Q: Which surface of the target does this nanobody cover? The target is a serine/threonine protein kinase from an unclassified Streptomyces, possibly just one domain of it.

Target: MRLRRPASTAAAAVAIAAATALAASPAHAAEQWITFSYESPSGGWGYSTVTTGTSLKQLTCDQGTPDGLRTVSHLTMPNGNVHTLHASQGSGKCIDGSYSPMRGTYTLRVCLRNGAYGTDRHCDQNTFQY

Starting nanobody: QVQLQESGGGSVQPGGSLTLSCAASGYTDGIKYMGWFRQAPGKENEGVAAIRWSDGAATYADSVKGRFTISRDNAKDTVYLRMNSLKPEDTAIYYCASANYDPVRLGLKLYWGQGTQVTVSS

A model of the two together, with the target as the first chain:
């Protein structure tokens, strides 16, 4: 076989077979960062991702046994602003937010919480540079 | 960079079993978690199971607890998903994912496989 298409703008995604893998993160060609929180052996767990691109998307999902815990994420932006999302609609449900990207240090913290006003449990965080 | 190679997908009847495999290659020193996500037509991506690389602690979506088992082989940098008692609602593209620490960017990055189709139908 011969004739490769010239580098069209669509071809920029040639190596992104992995980018087609996610429905939860629309900008597959962009980098993704993740923080998990889970409580073993009770089975409560959740996660949050940050996907970079033309916008910055914070996705937070509750995936565990319904023991009253919700998944809460706190995304600290390089300018110090904090975006908090609560995945409280039951196991397998997600919530997202979108923001203007900026360069610098991010912290994505994820916890399990009993109710909107309860104590954060099983927190973990991911600090990354963008 | 890390590449993920999936295998084991296919078609089975309800009640059947399949085992998915995903081998990581390239820069694997930073693996902290591996896991499986799935997407059915018309549905959002759903986390299925994840395993912490350091100690093998596993967690599962409620919809698969008791039927699916995630396991790992650290020597081969490979994660497995043993799926038993399959139901039509398990039909989806299954994606392997790896969360790897990147010492340059100082964070836990997510890498994805290409996906493998699992179909459960009569």
């Amino acid at each position: 076989m011969r004739l490769r298409r010239p580098a069209s703008t669509a071809a920029a995604a040639v190596a992104i077979a992995a980018a087609t893998a996610l429905a939860a993160s629309p900008a597959h060609a962009a980098e993704q960062w993740i923080t998990f929180s889970y409580e073993s052996p009770s089975g409560g767990w959740g996660y949050s991702t940050v996907t970079t691109g033309t916008s910055l998307k914070q996705l937070t999902c509750d995936q565990g046994t319904p023991d009253g815990l919700r998944t809460v994420s706190h995304l600290t932006m390089p300018n110090g602003n904090v975006h908090t999302l609560h995945a409280s609609q039951g196991s397998g449900k997600c919530i997202d937010g979108s923001y203007s990207p900026m360069r610098g240090t991010y912290t994505l913290r994820v916890c399990l919480r009993n109710g909107a006003y309860g104590t954060d449990r099983h927190c973990d965080q991911n600090t990354f540079q963008y | 960079q890390v590449q993920l190679q999936e295998s084991g997908g296919g078609s089975v009847q309800p009640g059947g079993s399949l085992t998915l495999s995903c081998a990581a290659s390239g820069y694997t020193d930073g693996i902290k978690y591996m896991g499986w996500f799935r997407q059915a037509p018309g549905k959002e991506n759903e986390g299925v199971a994840a395993i912490r690389w350091s100690d093998g602690a596993a967690t599962y979506a409620d919809s698969v607890k008791g039927r699916f088992t995630i396991s790992r082989d650290n020597a081969k940098d490979t994660v497995y998903l043993r799926m038993n008692s399959l139901k039509p609602e398990d039909t989806a593209i299954y994606y392997c994912a790896s969360a790897n620490y990147d010492p340059v960017r100082l964070g836990l990055k997510l890498y994805w496989g290409q996906g493998t189709q699992v179909t459960v139908s009569s």

A: Mostly strands, including the aromatic target residues W33, F36, Y38, W45 and Y47. CDR3 pairs its backbone with target Q32, I34 and Q129, while CDR2 lies against target Y38 and W45. All structures and binding effects here are computed predictions, not experimental measurements. Numbering is sequential along each chain, with no antibody scheme, and residues are the binder's unless marked as the target's.

Q: The starting design is our first reference, the design to beat. Its Y33 rests against target F36, and A99 grazes target I34 and F36. What do Y33F and A99T do to affinity?

A: They reduce predicted affinity. The binder shifts, and T99 meets target F36, but F33 has no steady partner and F37 leaves target Y47. Either the missing hydroxyl or the added bulk at 99 could unsettle the fit.

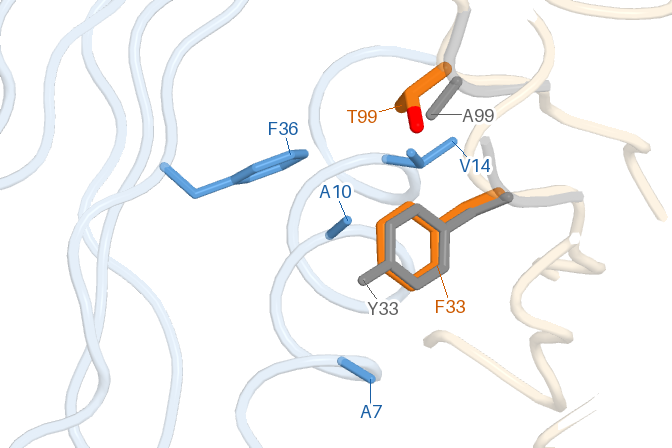
Y33F and A99T near target F36, with the old binder laid onto the new pose, old side chains in gray, new ones in orange and target residues in blue. Throughout, dashed lines are the polar contacts of just the one model drawn; the text counts only contacts that most of the models share.

Q: In CDR3, L106 brushes target T127, F128 and Q129, while L110 lies against target Q32 and I34. Should L106I with L110V be avoided?

A: Yes, predicted binding drops. In a shifted pose, I106 makes a backbone hydrogen bond to target T127, and V110 keeps the old partners while adding target V14. These contacts do not explain the loss.

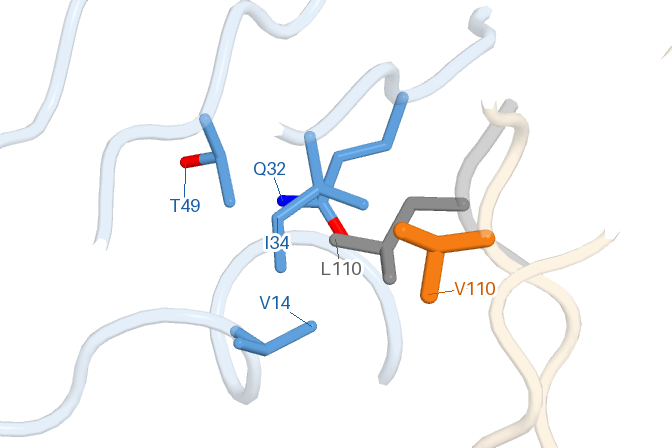
L110V with target V14, Q32, I34 and T49.

Q: Near that loosely held L106, L108 contacts target I34 and bonds through its backbone to target I34 and N126. True or false: L106G with L108Y binds less tightly than the reference.

A: False; it is predicted to bind more tightly and becomes the reference. Y108 keeps both backbone bonds and leans on target N126, while G106 gains a backbone bond to target W33. Elsewhere, K32 forms a salt bridge with target D124, though D102 approaches the like charge of target E31. Glycine's flexibility may let the loop settle around the larger ring, but the credit belongs to the pair.

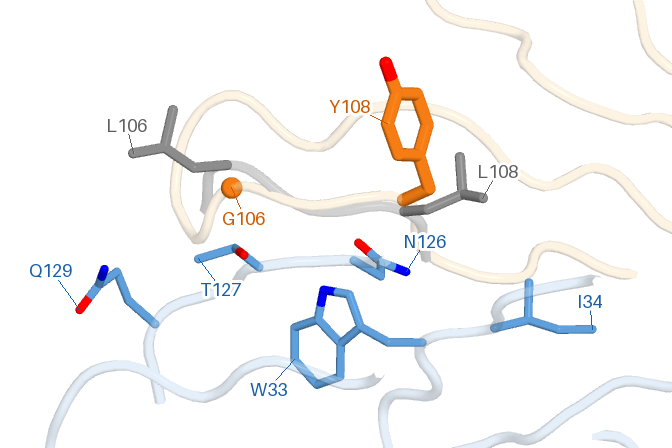
L108Y and L106G with target W33, I34, N126, T127 and Q129.

Q: R105 and K109 each form a salt bridge with target E31 and lie against target W33. What do R105Y and K109L do to affinity?

A: They lower it in the prediction. Both replacements still touch those residues, and the backbone bond from 105 to target Q129 survives. The salt bridges are gone, however, suggesting that packing alone cannot replace all the positive charge here.

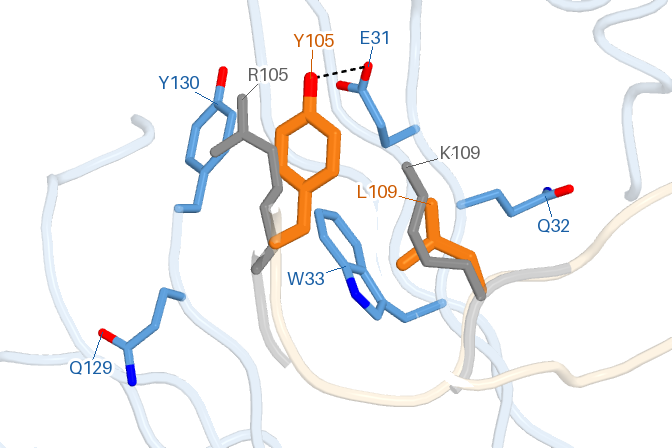
R105Y and K109L with target E31, W33 and Q129.

Q: D29 has no steady contact, while A57 touches target Y38 and makes a backbone bond to it. Should D29E with A57S be avoided?

A: No, the pair boosts predicted binding and is carried into the reference. Neither new residue holds the target steadily. Instead, R52 gains a salt bridge with target D124 and a bond to the backbone of target S37, and Y33 bonds to the backbone of target F36. The benefit seems indirect, perhaps through repositioned neighbors.

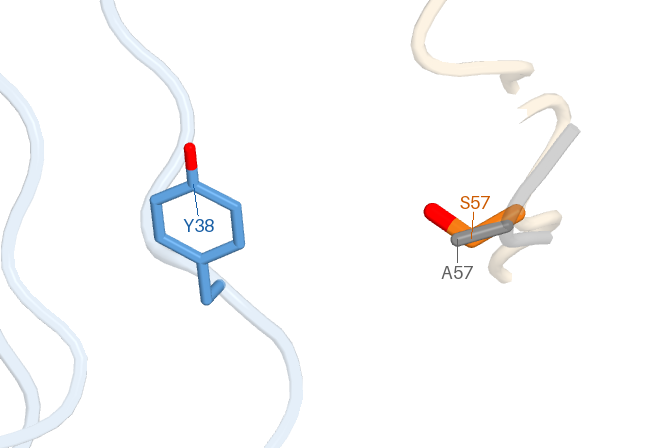
A57S with target Y38.

Q: Y33 now lies on target F36 and hydrogen-bonds to its backbone and to target D124. K109 still engages target E31 and W33. True or false: Y33S with K109I weakens binding.

A: True, and the predicted loss is large. S33 only grazes target F36, I109 retains just target W33, and the pose shifts, breaking framework contacts. Losing a ring and a salt bridge together probably removes support from separate parts of the interface.

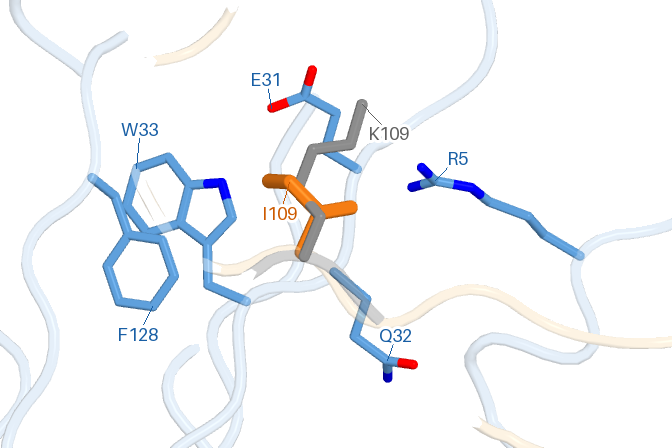
K109I with target E31, Q32 and W33.

Q: A99 skims target I34, and V104 has no steady partner. What do A99S and V104R do to affinity?

A: They leave predicted affinity about the same, so the reference stays. S99 still skims target I34, and R104 scarcely reaches target E31, probably too loosely for its charge to help. Y33 and R52 lose hydrogen bonds at no evident net cost.

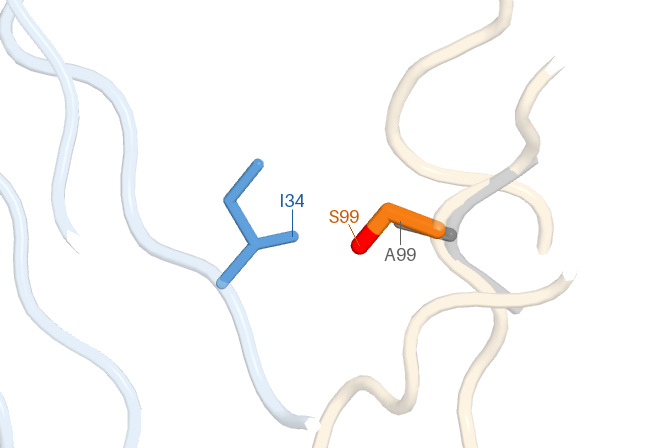
A99S beside target I34, with the old binder laid onto the new pose.

Q: R52 rests on target Y38 and bonds with target S37 and D124, while T59 touches target E39 and W45. Should R52F with T59Y be avoided?

A: Not necessarily; the pair is predicted to be neutral, though it is not kept. F52 meets target F36 and Y38. Y59 covers target Y38, S42 and W45 and bonds to the backbone of target E39. New aromatic packing may offset the lost polar contacts.

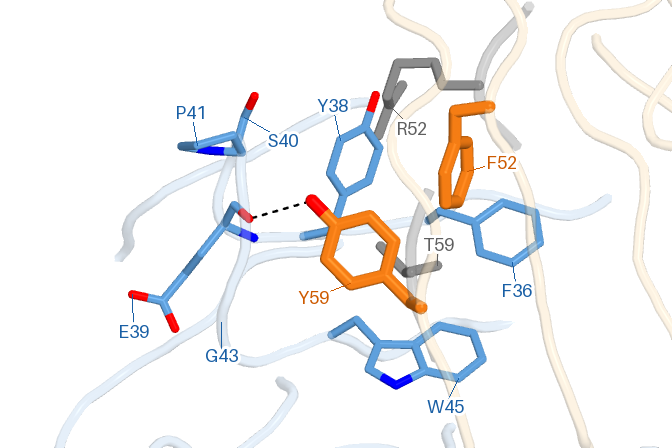
T59Y and R52F with target F36, Y38, E39 and W45.

Q: In the present reference, G106 lightly touches target W33, T127 and F128, and Y108 sits against target N126. True or false: G106P with Y108N binds less tightly.

A: True, far less tightly in the prediction. P106 makes only glancing contacts, and N108 still holds target N126. Elsewhere, K32 loses its salt bridge with target D124 and R105 leaves target W33. A stiffer loop lacking the tyrosine ring may position its neighbors poorly.

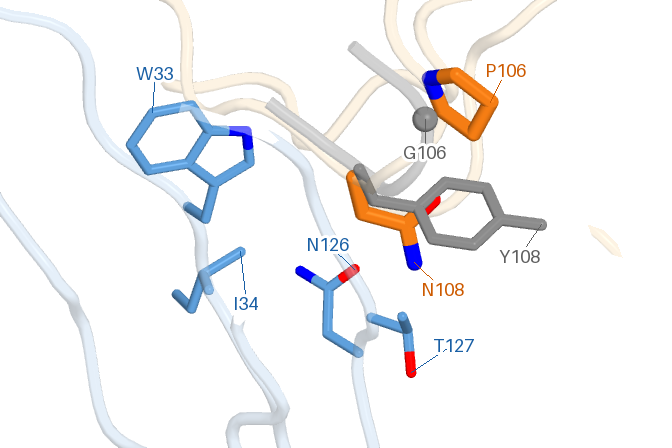
Y108N and G106P with target W33, I34, N126 and T127.

Q: A58 just reaches target E39, and K109 pairs with target E31 alongside target W33. What do A58H and K109N do to affinity?

A: They sharply reduce predicted affinity. H58 finds no steady partner. N109 touches and hydrogen-bonds to target W33 but, being neutral, cannot form the salt bridge. That loss fits the earlier rounds at 109, although H58 may contribute.

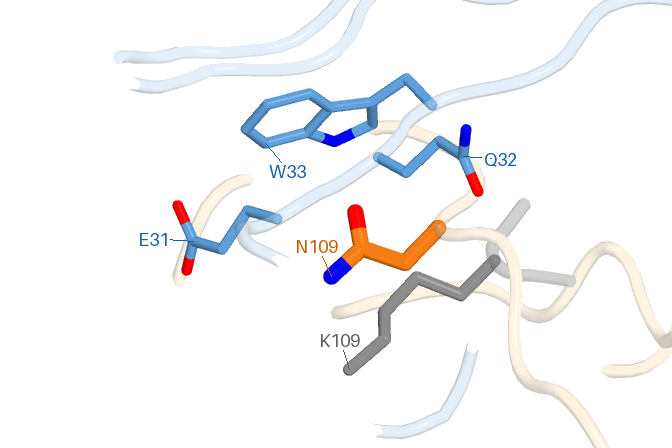
K109N with target E31, Q32 and W33.

Q: G107 pairs backbones with target T127. L110 does so with target Q32 and also contacts target L3 and I34. Should G107Y with L110V be avoided?

A: Yes, modelled binding falls steeply. The pose moves and both backbone pairings disappear, leaving Y107 against target Q129 and V110 against target W33 and I34. The new packing apparently cannot compensate for a loop pulled out of alignment.

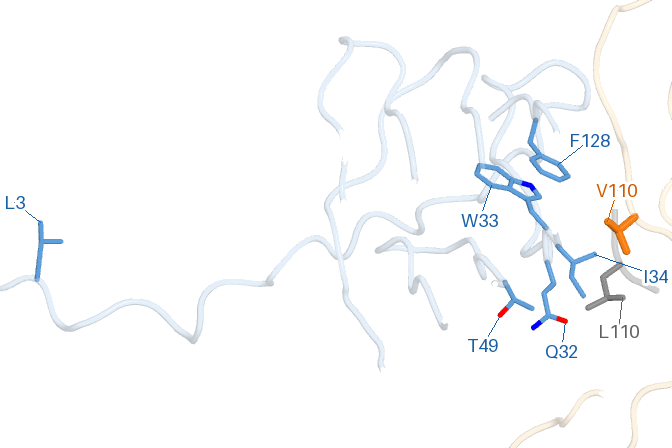
L110V with target L3, Q32, W33 and I34.

Q: R52 engages target S37, Y38 and D124, while G106 sits loosely by target W33, T127 and F128. True or false: R52A with G106N binds less tightly than the reference.

A: True, predicted binding is weaker. A52 keeps only target Y38, and N106 adds no firm contact. Unlike phenylalanine, alanine offers little packing in exchange for arginine's polar bonds, which may account for the drop.

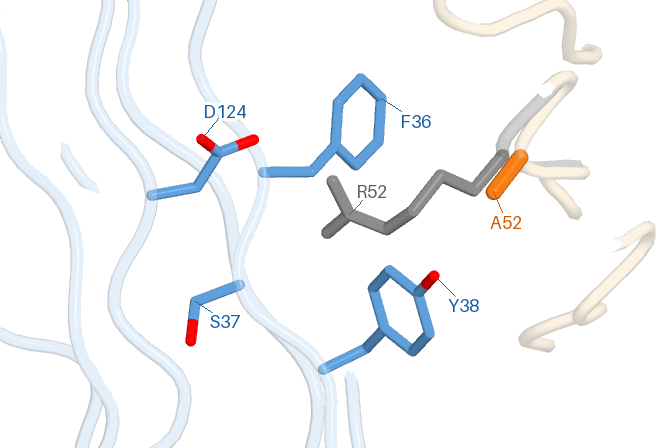
R52A with target F36, S37, Y38 and D124.

Q: Given A58's light touch on target E39 and G107's backbone bond with target T127, what do A58P and G107Q do to affinity?

A: They greatly reduce computed affinity. P58 remains marginal. Q107 reaches target F128 and Q129 but loses the pairing with target T127, and backbone bonds from R105 to target Q129 and from Y108 to target N126 also break. A side chain at 107 may pry the loop off this strand.

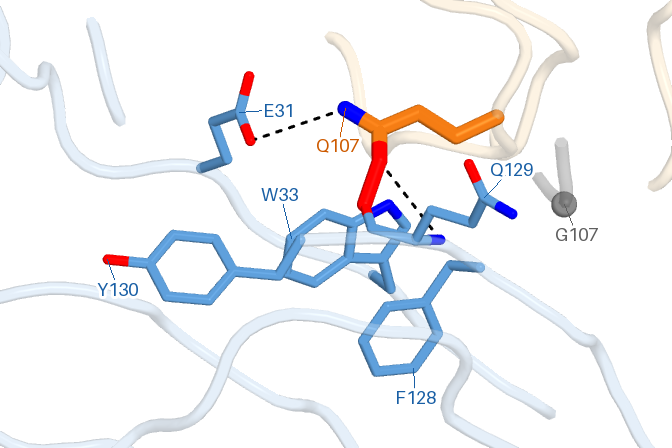
G107Q near target W33, F128 and Q129, with the old binder laid onto the new pose.

Q: Should G107R with K109I be avoided? These replace the residue bonded to target T127 and the lysine on target E31 and W33.

A: Yes, expected binding is far weaker. No reliable pose emerges, so new contacts cannot be described. Crowding at 107 and lost charge at 109 are plausible causes, inferred only from other rounds.

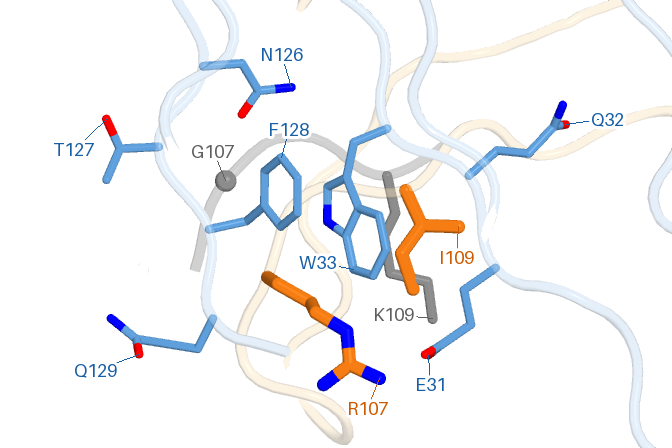
G107R and K109I near target E31, W33 and T127, with the variant laid onto the earlier design's pose.

Q: G107 and Y108 make backbone bonds to target T127 and N126, respectively. True or false: G107D with Y108R loosens binding.

A: True, by a wide predicted margin. D107 contacts target W33 and F128 but gives up target T127. R108 forms a salt bridge with target D124 as K32 loses its own. The new charge pair thus looks like a mere exchange, while the backbone pairing is again lost.

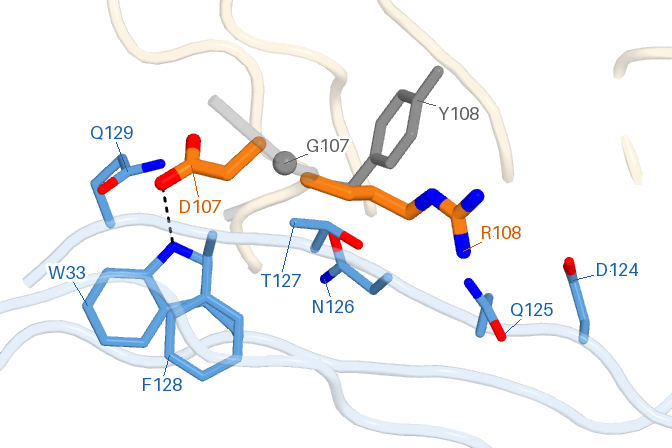
Y108R and G107D with target W33, D124, N126, T127 and F128.

Q: A50 touches target F36, and A99 grazes target I34. What do A50F and A99S do to affinity?

A: They raise predicted affinity, and both enter the reference. F50 spans target F36 and W45, while S99 makes only faint contacts. G106 and Y108 regain backbone bonds to target W33 and I34, though Y33 and R52 lose hydrogen bonds. A ring filling space between target aromatics is a likely explanation, especially as A99S appears in an earlier neutral pair, but neither change is tested alone.

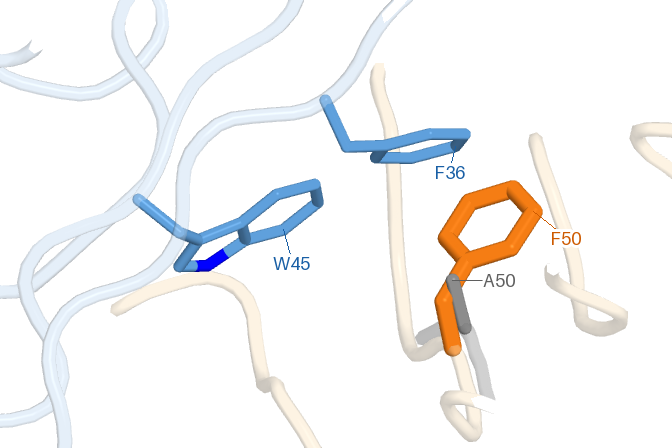
A50F with target F36 and W45.

Q: T59 now lies on target Y38 and W45, and R105 engages target E31, W33 and Q129. Should T59L with R105N be avoided?

A: Not necessarily; predicted binding is about level, and the reference stands. L59 has the same partners, while N105 retains only the backbone pairing with target Q129. The charge at 105 may be dispensable while K109 remains.

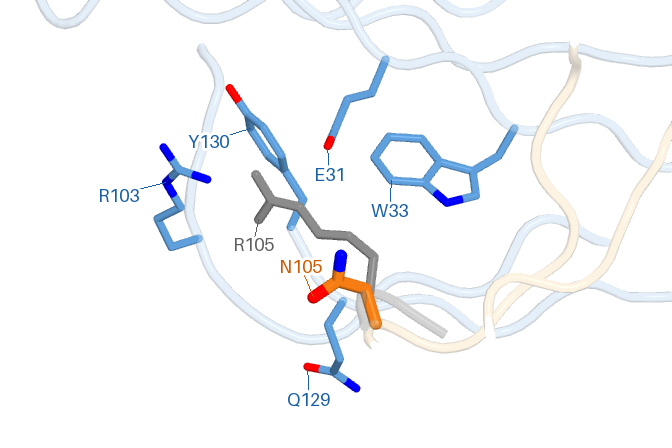
R105N with target E31, W33 and Q129.

Q: F50 contacts target F36 and W45, and G106 has its backbone bond to target W33. True or false: F50Y with G106P binds less tightly.

A: False; modelled binding is roughly equal, and the reference is unchanged. In a shifted pose, Y50 keeps both aromatic partners, and P106 takes over from R105 in pairing with target Q129. Proline can apparently be accommodated here with Y108 present, so its earlier poor showing may depend on context.

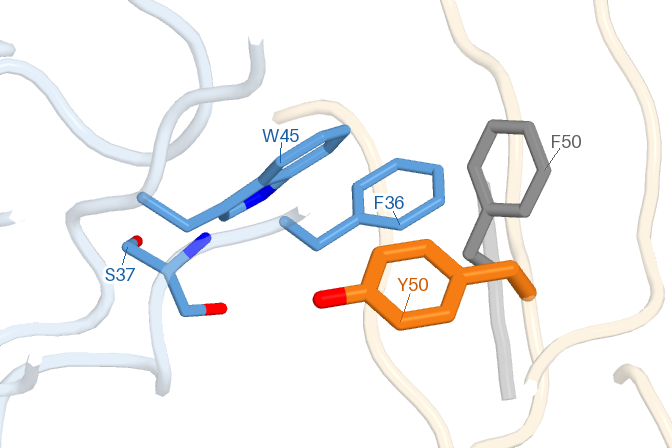
F50Y with target F36, S37 and W45.

Q: Which design is best overall?

A: The one carrying D29E, A50F, A57S, A99S, L106G and L108Y. It is predicted to bind far better than the start, with a confidently modelled interface.

Its sequence: QVQLQESGGGSVQPGGSLTLSCAASGYTEGIKYMGWFRQAPGKENEGVAFIRWSDGSATYADSVKGRFTISRDNAKDTVYLRMNSLKPEDTAIYYCASSNYDPVRGGYKLYWGQGTQVTVSS

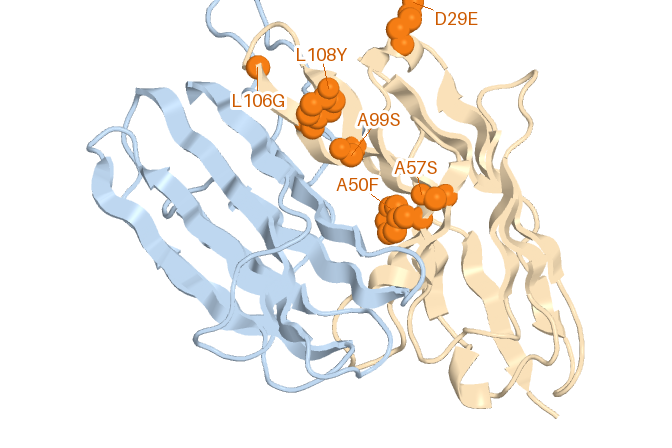
The final complex, with the target in pale blue, the binder in pale orange and side chains that differ from the start as orange spheres.

Q: What does this target want from a binder?

A: The predictions favor a CDR3 whose backbone pairs with the target's strands at target Q32, I34, T127 and Q129. That goes with glycine at 107, tyrosine at 108, a positive lysine at 109 for target E31, and leucine at 110. Glycine suits 106, though proline can be tolerated.

They also favor a ring at 50 against target F36 and W45, tyrosine at 33, and either arginine or an aromatic at 52 beside target Y38. K32 pairs with target D124, and framework residues such as F37, E44 and W112 hold the target's N-terminal stretch. Positions 59 and 105 allow some variety.

Because the changes come in pairs, these single-position preferences are inferences. The predictions argue most strongly against adding a side chain at 107 or removing the charge at 109, and they also disfavor replacing Y33 or shortening L110.